Student: The target is the protein-export chaperone SecB from Limosilactobacillus, possibly just one domain of it: MVSLNFLGYRVLNFKYERKLDKNIKQGEKIQLEPRIGIHVSYNETTKIATVKMSLDKLEKLPFDLKVMIEGKFEFMYSTDKIPENYMDLLRSNAAAILFPYLRSTVSQLTLLSGEYSPLVLPTIDVRTLMNSKN

The starting design is a 72-residue minibinder: SEPEEAFEEMKARLKALAEAGATPLEVANEALRLLFEFMEKFGGEMSEEVYNYYYQFLEFFQQLMEEVMENQ

This is the structural model for those sequences.
């Protein structure tokens, strides 16, 4: 039997810095290619997975943006050690759970700029994050 | 197919929970429960169909949570 429970998240780091000499003309189309990182660790004694998800880079905007969030999950299993395929499942599910919170945090932070509409990160394919091999 | 029917039911159940006013935390944990139930029932076959539904559900969840968080 295997279960995964999301216990909540917190923001570890968020920074917004306006580039003073850069502007985007109104109506200009900007191709967003966000660079998102994920790191997963699991404590087999406490059964708590700690998952950090970050927006590391977002180019072509008149501001620099950096966001890192952390989620805690209770991951329970009946074997003595977590099988490797369960770790992949943990990473996939945790990434999908945390990404909406990262997206919301990014949108709220950019809303505070007072200048542009909130930035909404596009839905991610979690498989692209899993290929980075943590 | 059985995986397809289960996938559609999972989406319907999660959407109904969100429309009933569940919090983001409640929606996220129900999604996890549904995903583990789906993979326990179908994941042992390791079929491309089953994995495709799994990832489609993860994308559905991300879009649903955008709506849930906007209404909170």

Where do they meet?

Tutor: The binder's second helix lies against a target strand around Leu4 and Phe6. Its third follows the target's helical surface from Leu89 to Arg103 and reaches the stretch from Thr123 to Arg127. All structures and outcomes here are predicted by computation, and none is measured.

Student: The first round substitutes Tyr55→Asn/Glu59→Asp/Glu66→Arg in the binder. On the target, Tyr55 rests on Val126 and Arg127, Glu59 sits near the like-charged Asp125, and Glu66 touches Arg103. What happens?

Tutor: Together they are predicted to destabilize the complex strongly. Asn55 and Asp59 hardly reach the target, and Arg66 moves to target Val120. Lost aromatic packing and repulsion from Arg103 are plausible causes, but cannot be separated.

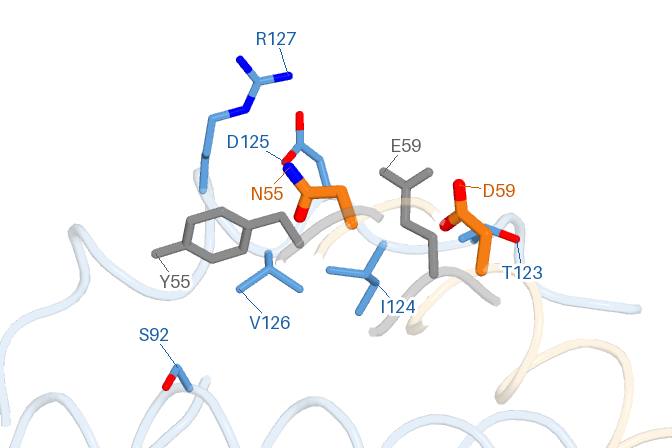
Tyr55→Asn/Glu59→Asp near target Thr123 to Arg127, with old side chains gray, new ones orange and target residues blue. Dashes in these pictures mark polar contacts in a single prediction; the text goes by what most predictions agree on, which may be fewer bonds.

Student: Binder Asn29 touches target Phe6 and hydrogen-bonds to its backbone. What about Asn29→Glu?

Tutor: That substitution is predicted to destabilize the complex severely, leaving no reliable binding pose. Glutamate is longer, charged and unable to donate a hydrogen bond, so it probably fits the strand's edge poorly.

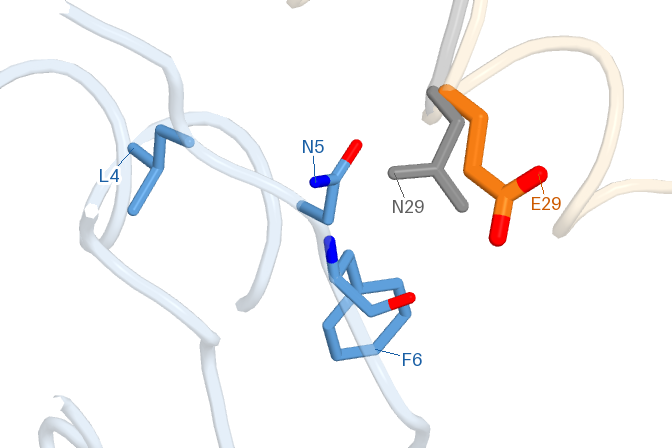
Asn29→Glu overlaid on the earlier pose, beside target Leu4, Asn5 and Phe6.

Student: And Leu25→Phe/Leu32→Thr/Met69→Gly? Leu25 touches target Phe6, Leu32 sits among target Leu4, Asn5, Asn93 and Ile97, and Met69 covers target Pro100 and Tyr101.

Tutor: A large destabilization is predicted. Phe25 adds target Leu7, but Thr32 keeps only Leu4 and Ile97, and Gly69 makes no lasting contact. Shrinking two hydrophobic side chains may leave gaps, though no single substitution can be blamed.

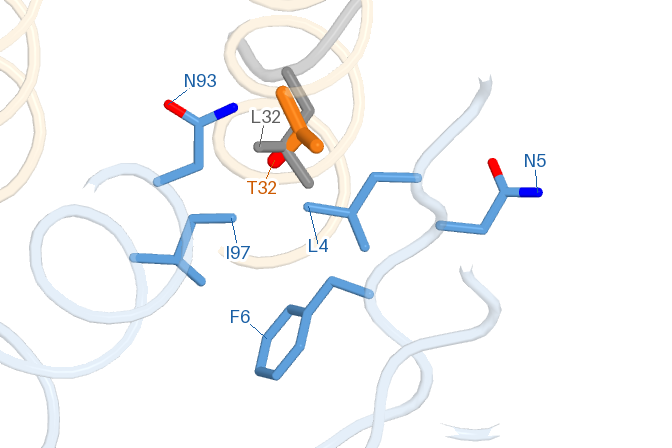
Leu32→Thr among target Leu4, Asn5, Phe6, Asn93 and Ile97.

Student: Binder Gln62 lies against target Phe99 and Thr123, with backbone-involving hydrogen bonds to Arg103 and Ile124. How does Gln62→Ser fare?

Tutor: It is predicted to destabilize the complex. Ser62 hydrogen-bonds to Arg103 but gives up the rest, presumably being too short to span the target's helix and loop.

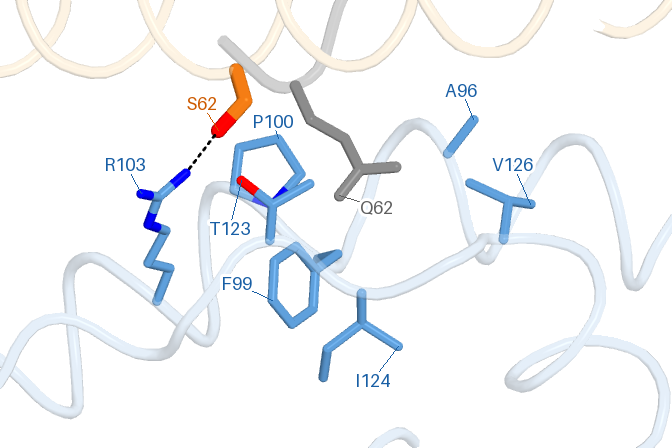
Gln62→Ser near target Phe99, Arg103, Thr123 and Ile124.

Student: Next is Glu59→Tyr, replacing the acid that sits near target Asp125.

Tutor: This is predicted to stabilize the complex, and it becomes the working design. Tyr59 lies on target Thr123 and Ile124, while binder Gln62 gains Ala96 and binder Gln63 gains Thr123. The ring probably helps by covering the loop, and removing the charge repulsion may contribute.

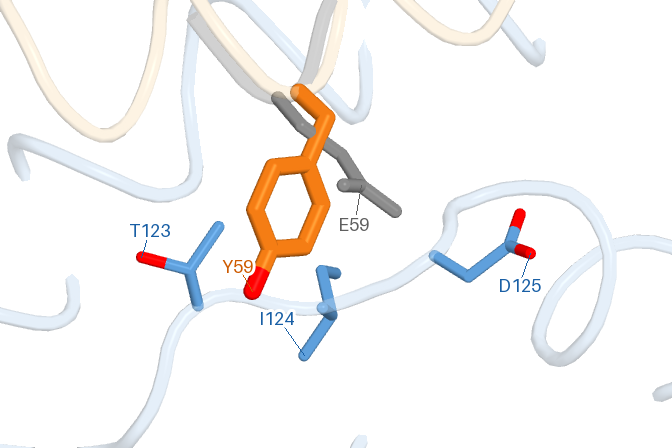
Glu59→Tyr beside target Thr123, Ile124 and Asp125.

Student: Binder Tyr54 touches target Leu89, Ser92 and Asn93, hydrogen-bonding to the last. What does Tyr54→Arg do?

Tutor: Predicted stability is about the same, so the working design keeps tyrosine. Arg54 hydrogen-bonds to Ser92 and Asn93, which may offset the ring's lost packing.

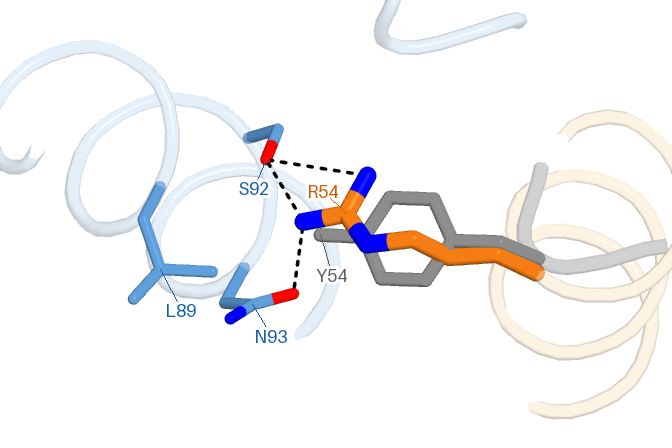
Tyr54→Arg beside target Leu89, Ser92 and Asn93.

Student: What about Tyr59→Leu, where the ring lies on target Thr123 and Ile124?

Tutor: Leucine is predicted to destabilize the complex sharply. It only grazes the loop, and the contacts gained by binder Gln62 and Gln63 vanish. Since leucine is also uncharged, removing the acid seems insufficient; the ring's reach and flat face likely matter.

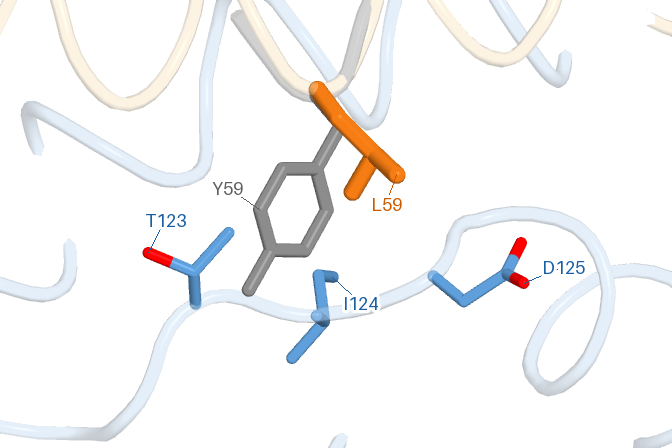
Tyr59→Leu beside target Thr123, Ile124 and Asp125.

Student: Gln62→Ser comes up again, with Tyr59 present. The glutamine now touches target Ala96, Phe99, Pro100 and Thr123, and retains its hydrogen bonds.

Tutor: This time the predicted destabilization is large. Ser62 makes only faint contact, and binder Tyr59 loses target Ile124. That suggests Gln62 helps seat the neighboring ring.

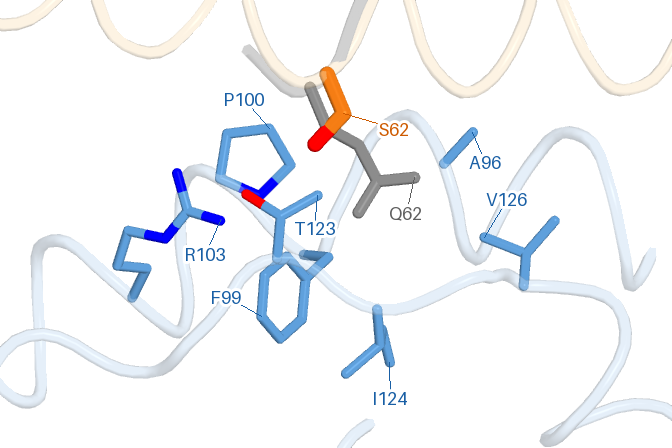
Gln62→Ser amid target Ala96, Phe99, Pro100, Arg103, Thr123 and Ile124.

Student: Now Tyr59→Glu/Glu66→Gln/Met69→Tyr. On the target, the old residues touch the Thr123 loop, Arg103, and Pro100 with Tyr101, respectively.

Tutor: The set is predicted to destabilize the complex greatly. Gln66 hydrogen-bonds to Arg103 and Tyr69 keeps methionine's partners, but Glu59 leaves the loop and binder Gln62 loses Phe99, Pro100 and its Arg103 bond. Earlier rounds make the loss of Tyr59 a likely contributor.

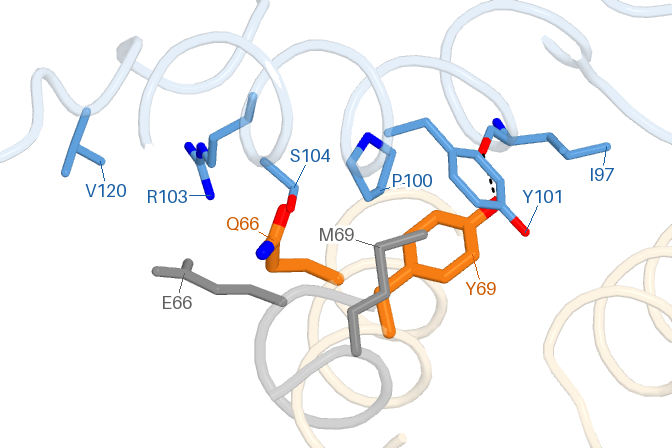
Glu66→Gln/Met69→Tyr near target Pro100, Tyr101 and Arg103.

Student: How about Leu25→Lys/Tyr54→Arg/Met69→Leu? Leu25 touches target Phe6, Tyr54 touches target Leu89, Ser92 and Asn93, and Met69 covers target Pro100 and Tyr101.

Tutor: These are predicted to stabilize the complex, and all three enter the working design. Lys25 lies along Phe6 and Leu7 and hydrogen-bonds to the Leu7 backbone. Arg54 bonds to Ser92, Leu69 keeps methionine's partners, and binder Pro24 now meets Tyr101. Lysine's greasy stem and donor tip seem suited to a strand edge. Arg54 alone makes little difference, which points to the other substitutions or the combination.

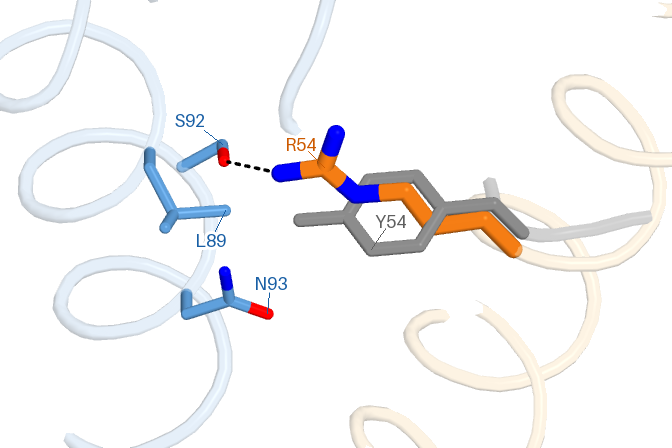
Tyr54→Arg with target Leu89, Ser92 and Asn93.

Student: Then Pro24→Arg, at that contact with target Tyr101?

Tutor: The prediction is a less stable complex. Arg24 still touches Tyr101 and binder Glu66 gains a salt bridge to target Arg103, but binder Leu69 loses Tyr101. The longer side chain may crowd the leucine away.

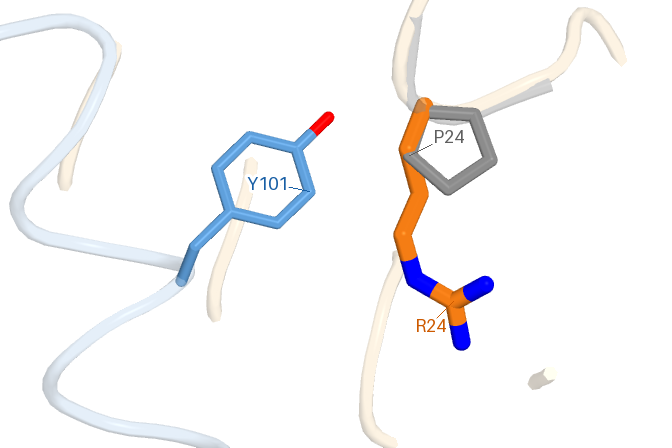
Pro24→Arg beside target Tyr101.

Student: Consider Pro24→Phe/Ala28→Leu/Phe61→His. Pro24 touches target Tyr101, Ala28 touches target Ile97, and Phe61 covers target Ala96 and Ile97.

Tutor: They are predicted to destabilize the complex severely, and no dependable pose emerges. Added bulk in tight spaces or a polar ring on a hydrophobic patch could be responsible, but there are no trustworthy contacts to check.

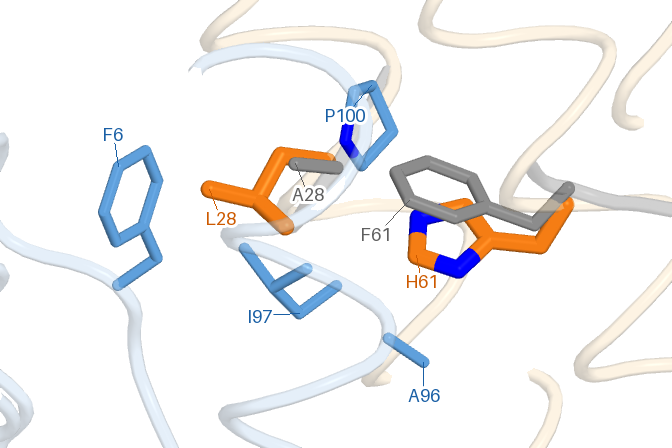
Ala28→Leu/Phe61→His overlaid on the earlier pose, near target Phe6, Ala96, Ile97 and Pro100.

Student: And Ala28→Phe/Phe36→Met/Tyr59→His? Ala28 faces target Ile97, Phe36 spans target Val2 to Leu4 plus Leu89 and Asn93, and Tyr59 covers the Thr123 loop.

Tutor: Again the predicted destabilization is large, with placement uncertain. This round and the previous one both enlarge Ala28, hinting at little room there, but replacing Phe36 or Tyr59 could matter as much.

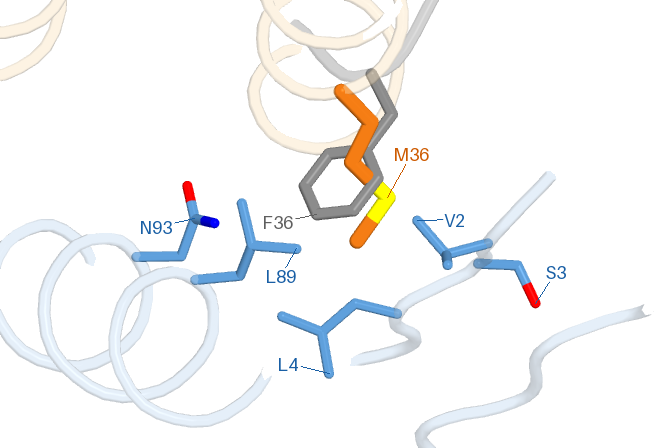
Phe36→Met with target Val2, Ser3, Leu4, Leu89 and Asn93.

Student: What of Asn29→Tyr/Phe61→Leu/Gln63→Glu? Asn29 bonds to the target's Phe6 backbone, Phe61 covers target Ala96 and Ile97, and Gln63 touches target Thr123.

Tutor: The complex is predicted to be far less stable. Glu63 gains a hydrogen bond to Thr123, but Tyr29 trades the backbone bond for contact with target Asn5, and Leu61 keeps only Ile97. Losing Asn29's bond is a reasonable suspect, given the glutamate round.

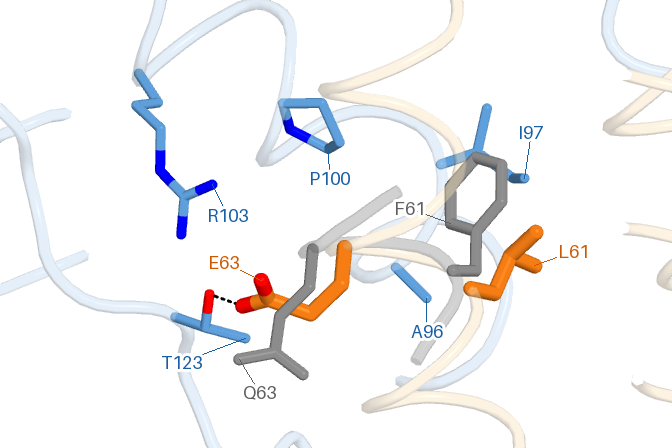
Phe61→Leu/Gln63→Glu near target Ala96, Ile97 and Thr123.

Student: Binder Glu66 lies against target Arg103. What does Glu66→Gln do alone?

Tutor: It leaves predicted stability essentially unchanged, and the working design retains glutamate. Gln66 touches the same arginine, so the negative charge appears dispensable.

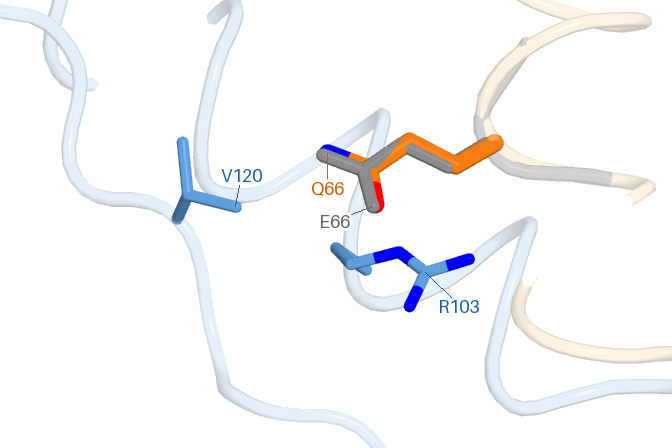
Glu66→Gln near target Arg103 and Val120.

Student: And Asn29→Leu/Glu40→Tyr/Tyr55→Gln? Asn29 holds the target's Phe6 backbone, Glu40 just brushes target Met1, and Tyr55 rests on target Val126 and Arg127.

Tutor: This combination is predicted to destabilize the complex heavily, with no convincing pose. Leucine's side chain cannot hydrogen-bond and glutamine lacks tyrosine's broad face, though their separate effects are unknown.

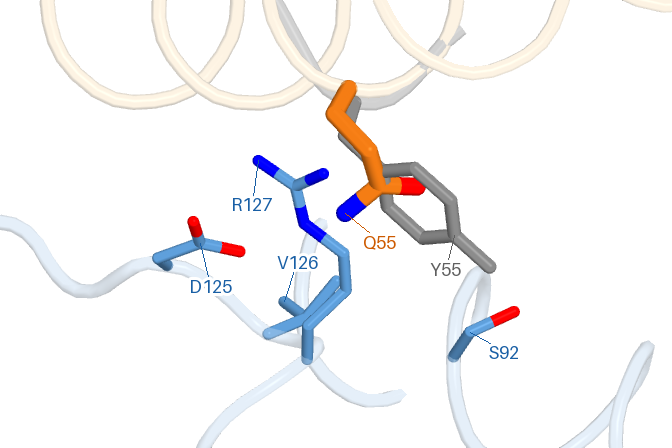
Tyr55→Gln overlaid on the earlier pose, near target Ser92, Asp125, Val126 and Arg127.

Student: Which design comes out best overall?

Tutor: The one carrying Leu25→Lys/Tyr54→Arg/Glu59→Tyr/Met69→Leu, predicted with a confident interface and a more stable complex than the start: SEPEEAFEEMKARLKALAEAGATPKEVANEALRLLFEFMEKFGGEMSEEVYNYRYQFLYFFQQLMEEVLENQ

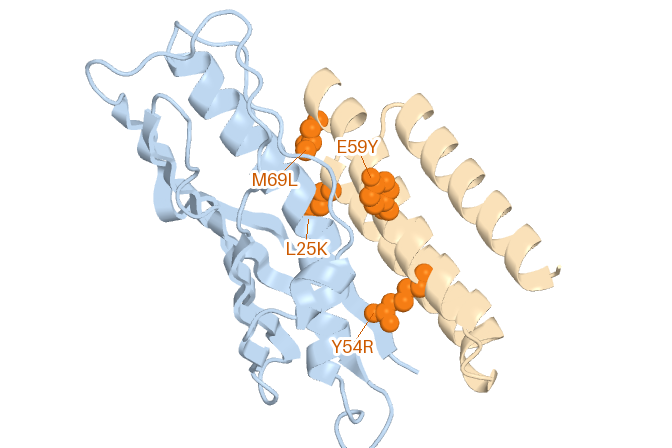
The whole final complex, with the target pale blue, the binder pale orange and side chains that differ from the start as orange spheres.

Student: So what does this target want from a binder?

Tutor: The predictions favor a short amide at binder position 29 for the target's Phe6 backbone, a long amide at 62 to bridge its helix and loop, and tyrosine at 59 over its Thr123 and Ile124. Single substitutions support each of these.

On weaker evidence from combined substitutions, they favor binder Lys25 at the strand edge, a small residue at 28, leucines at 32 and 69, and aromatic rings at 36, 55 and 61. Position 54 accepts tyrosine or arginine, and 66 accepts glutamate or glutamine.

They weigh against glutamate at 29, serine at 62, an acid or leucine at 59 and arginine at 24, and more tentatively against enlarging Ala28 or trimming the side chains that cover the target's hydrophobic patches.